# Nanobody design against a CHC2-type zinc finger protein

The target was the zinc finger CHC2-type domain-containing protein of Alphaproteobacteria bacterium 33-17, possibly a single domain of it.

Target sequence: MTKLNKLFEEVKNLNPEDYYSSKLYSNRRYRKRGDWQEGGLCPFHSDSRPGSFWINTSSGAFNCFSCGNKGGDIIAFEMQLNSCKFQQALSNIAEEWRVK

Starting nanobody, numbered sequentially along the chain: QVQLQESGGGLVQAGGSLRLSCAASGRTGSIFMMGWFRQAPGKEREFVAAVVLDDGDTYNADSVKGRFTISRDNAKNTVSLQMNSLKPEDTAVYYCAADDFDPRYNEPIQYWGQGTQVTVSS

The predicted pose of the binder on its target:
């Protein structure tokens, strides 16, 4: 099994809700619609008020109505958050979550 | 599958007011958020305001806070933008947009209207 495949398997096993609670400011109050819930302040633009940024706790998808940033899973989120490529995003997530 | 139709644009003098409306039609049952964007000539499209259809909570861009108010009418799937204290800098094409959380798809689908011109003269 390659190193990249091992990292992908470890990241694939993470609960998206746990990942997002470590990455996002303020999940104390949230609305839900199915598996979608409010993600608090959007990390991709200057936002003084939460409500336009939503996360999917099942798939890890995310969407911001106001700035248009979106993606299909937590790896895509990590890539956009740190302006990094897929392999680096996997490494970041795997290192962060294996050590805790 | 969702159509958005704006209305209420036009010409208005600086300091004046204008009210835009956007009606959603088609398969609207999974739309969760609607709002307004605008694009002035030579500029990128920018966010103006949005409302969550389920509870009416609203969000405004900093540039329009205190001047623009978005509201909803869930019985008609219509949102409105009340624009007060208009400035020449508010001149733009205003687009209605909607995010649809249809459970058949893994990602939200965003729909756009055709746009309505707002022109604010001195």
């Amino acid at each position: 099994m390659t190193k990249l495949n091992k990292l992908f398997e470890e990241v694939k096993n993470l609960n998206p809700e746990d990942y997002y609670s470590s990455k996002l400011y303020s999940n104390r109050r949230y609305r839900k619609r199915g598996d979608w819930q409010e993600g608090g302040l959007c990390p991709f633009h200057s936002d003084s008020r939460p409500g336009s940024f939503w996360i999917n706790t099942s798939s890890g998808a995310f969407n911001c109505f106001s700035c248009g940033n979106k993606g299909g899973d937590i790896i895509a989120f990590e890539m956009q958050l740190n302006s990094c490529k897929f392999q680096q995003a996997l490494s970041n997530i795997a290192e962060e979550w294996r050590v805790k | 599958q969702v159509q958005l139709q704006e209305s209420g644009g036009g010409l208005v003098q600086a300091g004046g007011s204008l009210r835009l409306s956007c009606a959603a039609s088609g398969r609207t049952g999974s739309i969760f958020m609607m709002g307004w964007f605008r694009q002035a000539p030579g500029k990128e499209r920018e966010f103006v305001a949005a409302v969550v259809l389920d509870d009416g909570d609203t969000y405004n861009a900093d540039s329009v806070k205190g001047r623009f108010t978005i509201s909803r009418d869930n019985a008609k799937n219509t949102v409105s933008l009340q624009m007060n204290s208009l400035k020449p800098e508010d001149t733009a094409v205003y687009y209605c947009a909607a995010d649809d959380f249809d459970p058949r798809y893994n990602e939200p689908i965003q729909y756009w209207g055709q746009g309505t011109q707002v022109t604010v003269s001195s």

Every structure and outcome here was predicted by a model, and no binding was measured.

## CDR1, CDR2 and the target's arginines

The first step, S30R with F32W in CDR1, was disfavored by the calculation. In the starting baseline, binder F32 packed against target R33 and W54, while binder S30 only grazed R33. The variant had no reliable pose, but a new arginine beside target R33 could have been repelled, and tryptophan may have been too bulky.

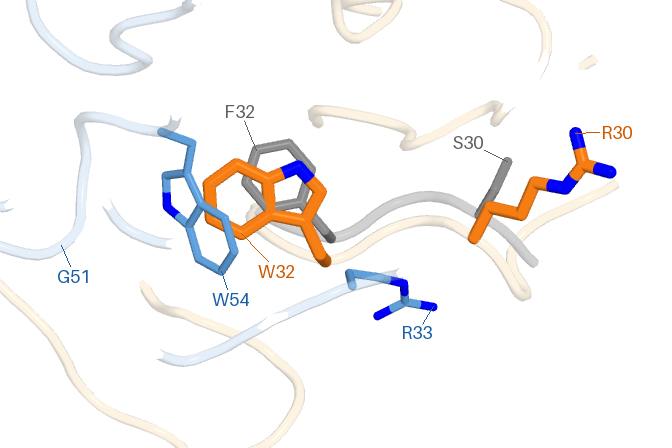
F32W and S30R near target R33, G51 and W54, with old side chains gray, new ones orange and target residues blue. Only one of the repeated predictions is pictured each time, with dashes for its possible hydrogen bonds; a bond that most other predictions lack is treated as absent in the text.

Combining F32R, D57Y and F101A was strongly disfavored. Binder D57 in CDR2 had formed a salt bridge with target R31, and binder F101 in CDR3 had rested on target W36 and W54. No dependable pose emerged, plausibly because an acid and two aromatic rings were lost together.

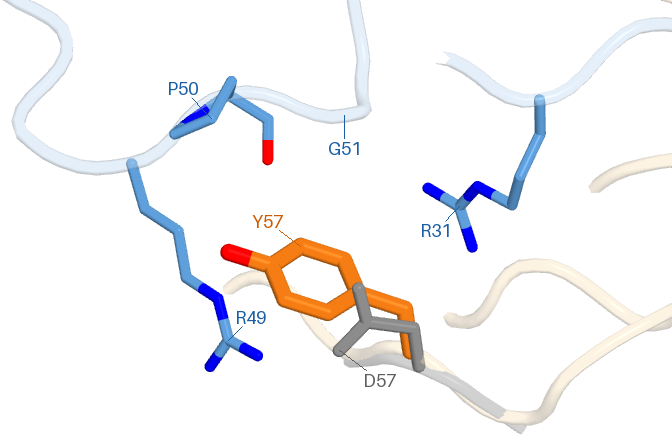
D57Y, laid onto the baseline pose, near target R31, R49, P50 and G51.

The calculation also strongly disfavored D55S, Y59Q and D99G. Binder D55 and Y59 in CDR2 had held target R31 through a salt bridge and a hydrogen bond, respectively. Binder D99 in CDR3 had hydrogen-bonded to target N63 and packed on F65. The smaller replacements may have lost these contacts, though the pose was too uncertain to tell.

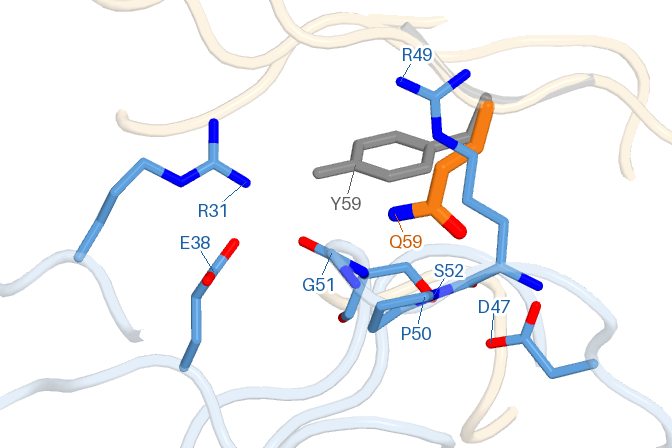
Y59Q, laid onto the baseline pose, near target R31, E38 and R49 to S52.

## Around target N63 and F65

G29H, S30A and D99S together were disfavored. Binder G29 had made a backbone hydrogen bond to target R33, possibly helped by glycine's flexibility, and serine at 99 may have been too short to reach target N63. The model could not place this variant with confidence.

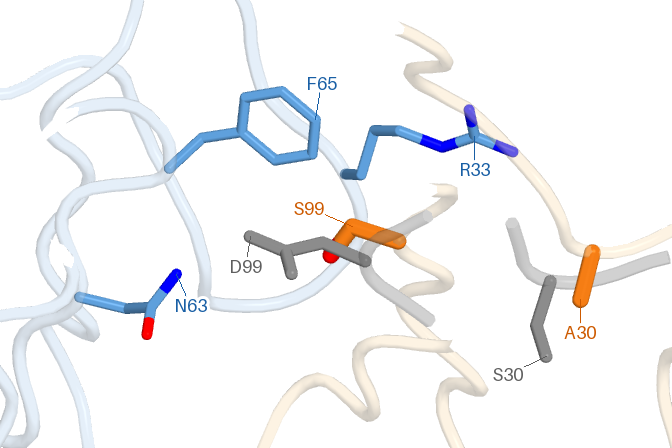
D99S and S30A near target R33, N63 and F65.

A step with F32P, D57N and P108L was disfavored as well, again without a settled pose. It removed the binder's ring at 32 and its charge beside target R31, and replaced a CDR3 proline that lay against target W36 and N63. Any of these could have been responsible.

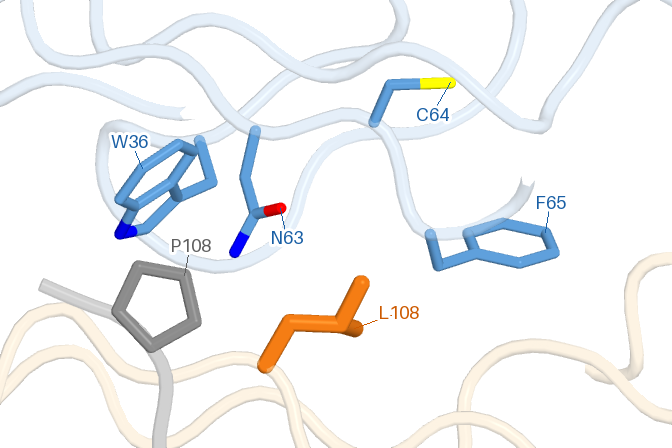
P108L near target W36, N63, C64 and F65.

V52Y with D99Q was strongly favored by the calculation and became the baseline. Binder V52 in CDR2 had hardly reached target R31, whereas tyrosine packed against it and hydrogen-bonded to target E38. Binder Q99 stayed on target F65 but lacked the bond to N63. The pose shifted, bringing binder F32 and F101 onto F65 in place of M33, F37 and F47. Tyrosine's reach and hydroxyl offered a plausible explanation, but neither change was tested alone.

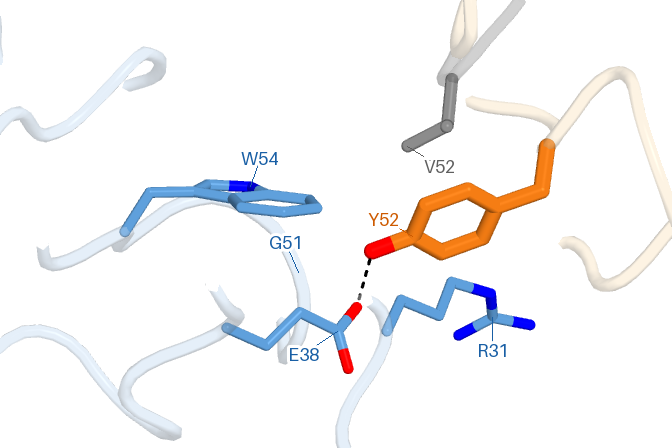
V52Y near target R31, E38, G51 and W54.

## The binder's aromatic contacts

Pairing F32D with Q110I was strongly disfavored. Binder D32 gained a salt bridge to target R33 but gave up the ring's packing on W54 and F65. In CDR3, binder I110 still touched target F65 but could not hydrogen-bond to its backbone as glutamine had. The pose moved, and the new charge pair apparently did not cover the losses.

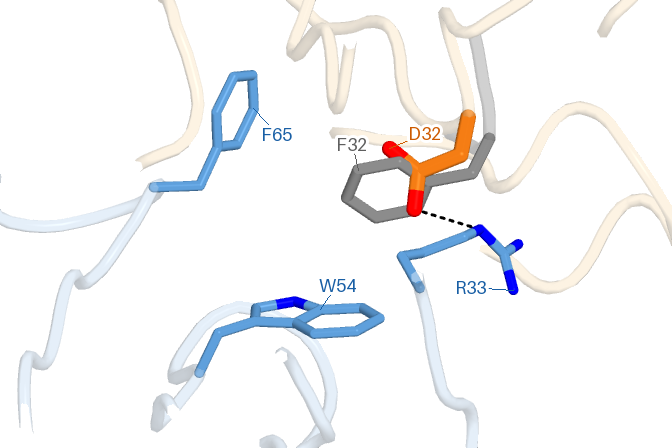
F32D near target R33, W54 and F65.

The calculation strongly disfavored Y59N with F101L. Binder N59 traded packing on target P50 for contact with R49, including a hydrogen bond to its backbone. Binder L101 kept target W36 and W54 but lost R33 and F65, suggesting that a broad ring spanned this surface better. As the pose shifted, binder M33, F37 and F47 returned to F65.

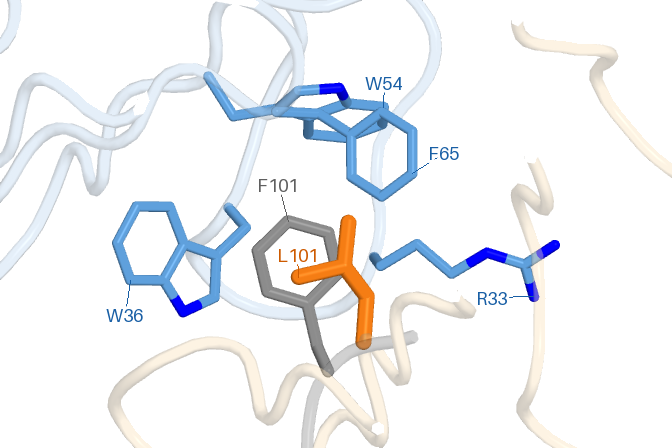
F101L near target R33, W36, W54 and F65.

Y59F, N106K and I109V were disfavored as a group. Binder F59 moved from target P50 to R49, G51 and S52. In CDR3, binder K106 lost a backbone hydrogen bond to target W36, and V109 lost isoleucine's faint contact with target F65. The pose shifted here too, and lysine may have been a poor match for an arginine-rich target surface.

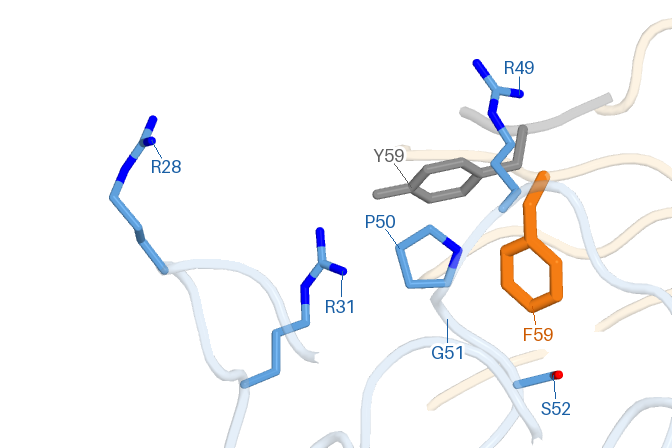
Y59F near target R28, R31 and R49 to S52.

Next came F32S, D55W and N106H, which were strongly disfavored. Binder D55 had been salt-bridged to target R29 and R31, which tryptophan could not reproduce, and serine removed the ring at 32. With no trustworthy pose, the effect of histidine beside target W36 remained unknown.

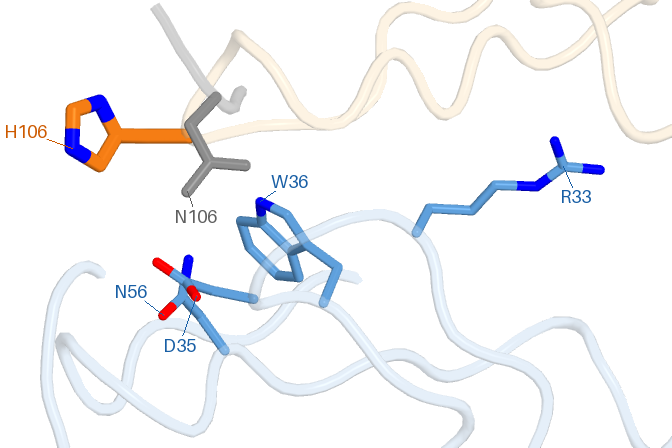
N106H, laid onto the baseline pose, near target R33, D35, W36 and N56.

The calculation disfavored Y59Q, Q99L and P108A. Binder Q59 left target P50 and hydrogen-bonded to G51 and S52, while binder L99 stayed on target F65. Binder A108 lost F65 but gained a backbone bond to target K70. In the shifted pose, binder F32 and F101 also left F65 and binder N106 lost its bond to W36, which may have outweighed the gains.

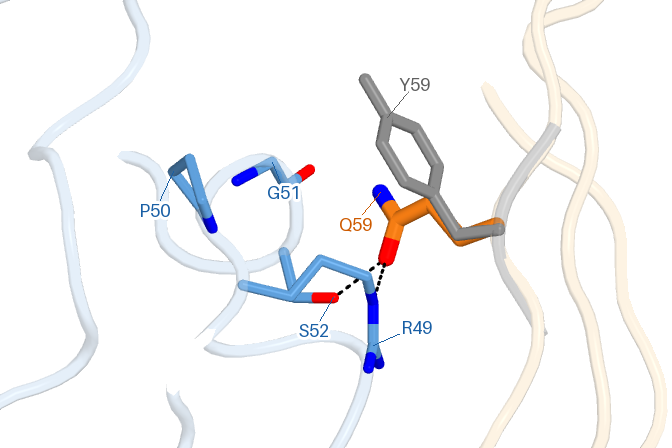
Y59Q, with the old binder laid onto the new pose, near target R49, P50, G51 and S52.

F32S with A50S was strongly disfavored. Binder S32 retained target R33 but reached neither W54 nor F65. In CDR2, binder S50 lost only a glancing contact with target R49, and elsewhere binder N106 lost its bond to W36. The missing ring seemed the likelier cause.

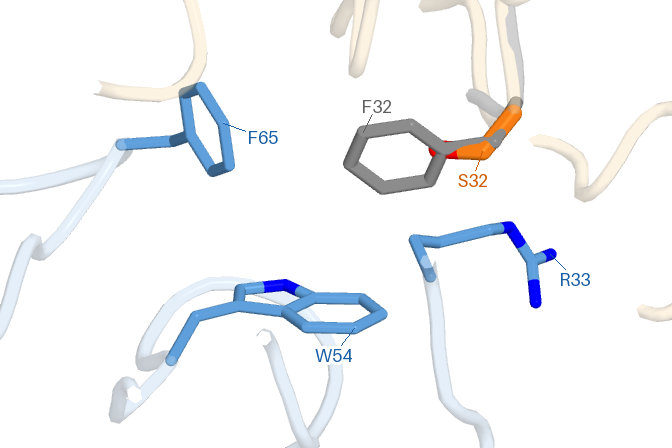
F32S near target R33, W54 and F65.

## The target's W36, W54 and F65 surface

M33Q, N106D and P108I were favored by the calculation and carried into the baseline. In CDR1, binder Q33 packed on target F65, where methionine had only brushed R49 and G51. Binder D106 kept the backbone bond to target W36 and added hydrogen bonds to N56 and the D35 backbone, despite lying near D35's like charge. Binder I108 kept W36 and exchanged N63 and F65 for W54, a reasonable partner for a branched hydrophobic side chain. The pose shifted, with binder F37 and A50 replacing F32 and F101 on F65, and no single change could be credited.

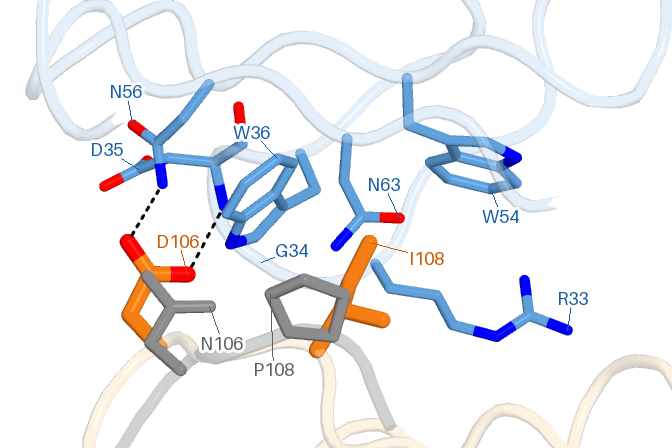
N106D and P108I near target R33, D35, W36, W54, N56 and N63.

A step combining G35M, T58E and A97L was strongly disfavored. Binder positions 35 in CDR1 and 97 in CDR3 both lost contact with target F65, as did binder Q33 and A50. In CDR2, binder E58 lost threonine's backbone bond to target R49. The larger side chains may have filled the space F65 needed, and added salt bridges to target R29 and R31 did not compensate.

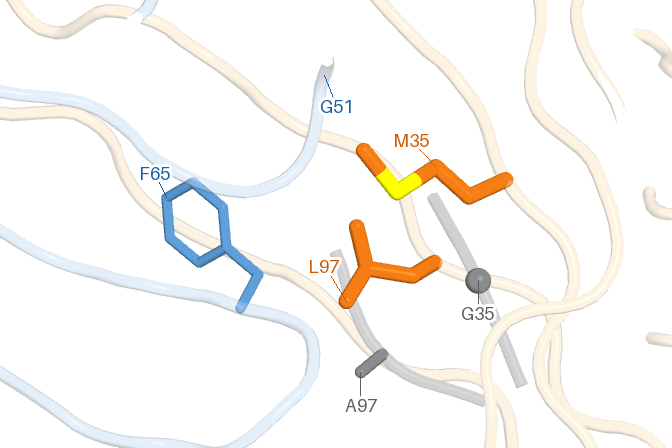
G35M and A97L near target G51 and F65.

Q99R with I108P was strongly disfavored and gave no clear pose. In this baseline, binder Q99 hydrogen-bonded to target N63 and packed on F65, a site where arginine may have been too long or too highly charged. Restoring proline at 108 also removed the isoleucine that covered target W36 and W54.

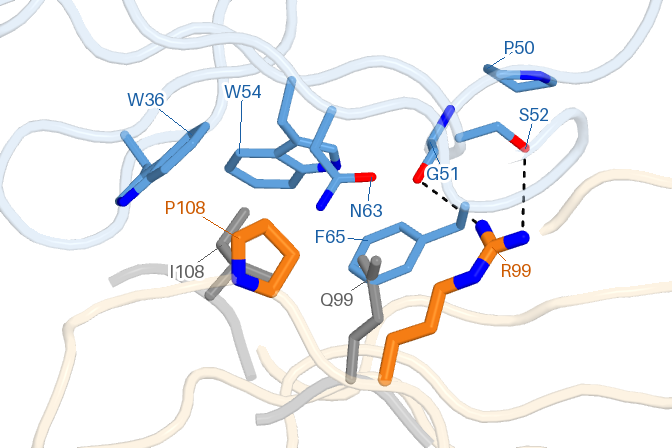
Q99R and I108P near target W36, W54, N63 and F65.

The calculation favored S30G, D100E and P103D, which were kept. Binder D103 in CDR3 formed a salt bridge with target R33, where proline had made no lasting contact. Binder positions 30 and 100 had no steady contact before or after. Binder F101 regained target W54, while F32 left R33 and D106 lost its bond to the D35 backbone. The salt bridge was the most evident explanation, although it was not isolated.

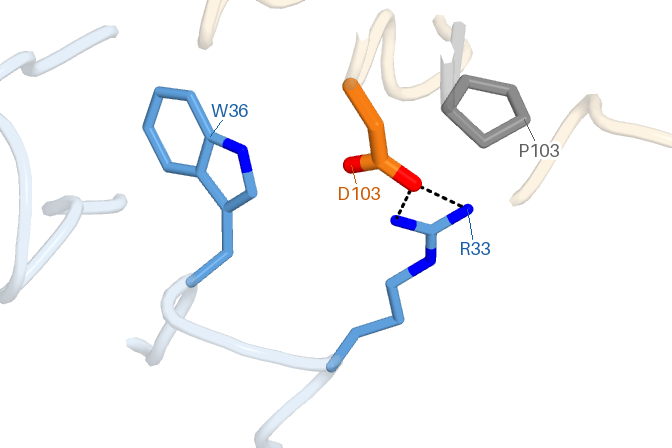
P103D, with the old binder laid onto the new pose, near target R33 and W36.

## The interface as a whole

The best design carried S30G, M33Q, V52Y, D99Q, D100E, P103D, N106D and P108I. The calculation strongly favored it over the start and modelled its interface with confidence.

Final sequence: QVQLQESGGGLVQAGGSLRLSCAASGRTGGIFQMGWFRQAPGKEREFVAAVYLDDGDTYNADSVKGRFTISRDNAKNTVSLQMNSLKPEDTAVYYCAAQEFDDRYDEIIQYWGQGTQVTVSS

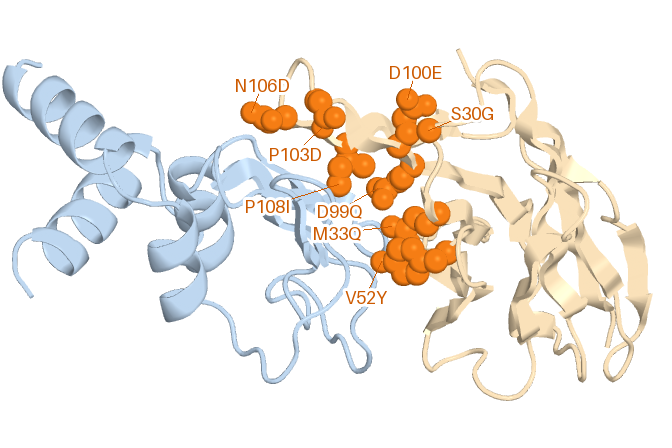
The final complex, with the target pale blue, the binder pale orange and side chains that differ from the start as orange spheres.

The predictions favored acids facing the target's arginines: binder D54, D55 and D57 at R31, and binder D103 at R33. They also favored aromatic or hydrophobic cover for target W36 and W54, supplied by binder F101 and I108, with F32 and Y52 also on W54. Binder Y52 and Y59 lay along the target's G51 loop.

Target F65 was best accommodated with binder G35, A50 and A97 left small, and with binder Q33, F37, Q99 and Q110 packed around it. Glutamine at 99 also supplied a hydrogen bond to target N63.

The predictions argued against replacing binder F32, Y59 or F101, removing the CDR2 acids, adding positive charge, or enlarging positions 35 and 97. Because every step combined changes, these preferences were inferred from groups, and extra polar contacts often failed to offset lost aromatic packing.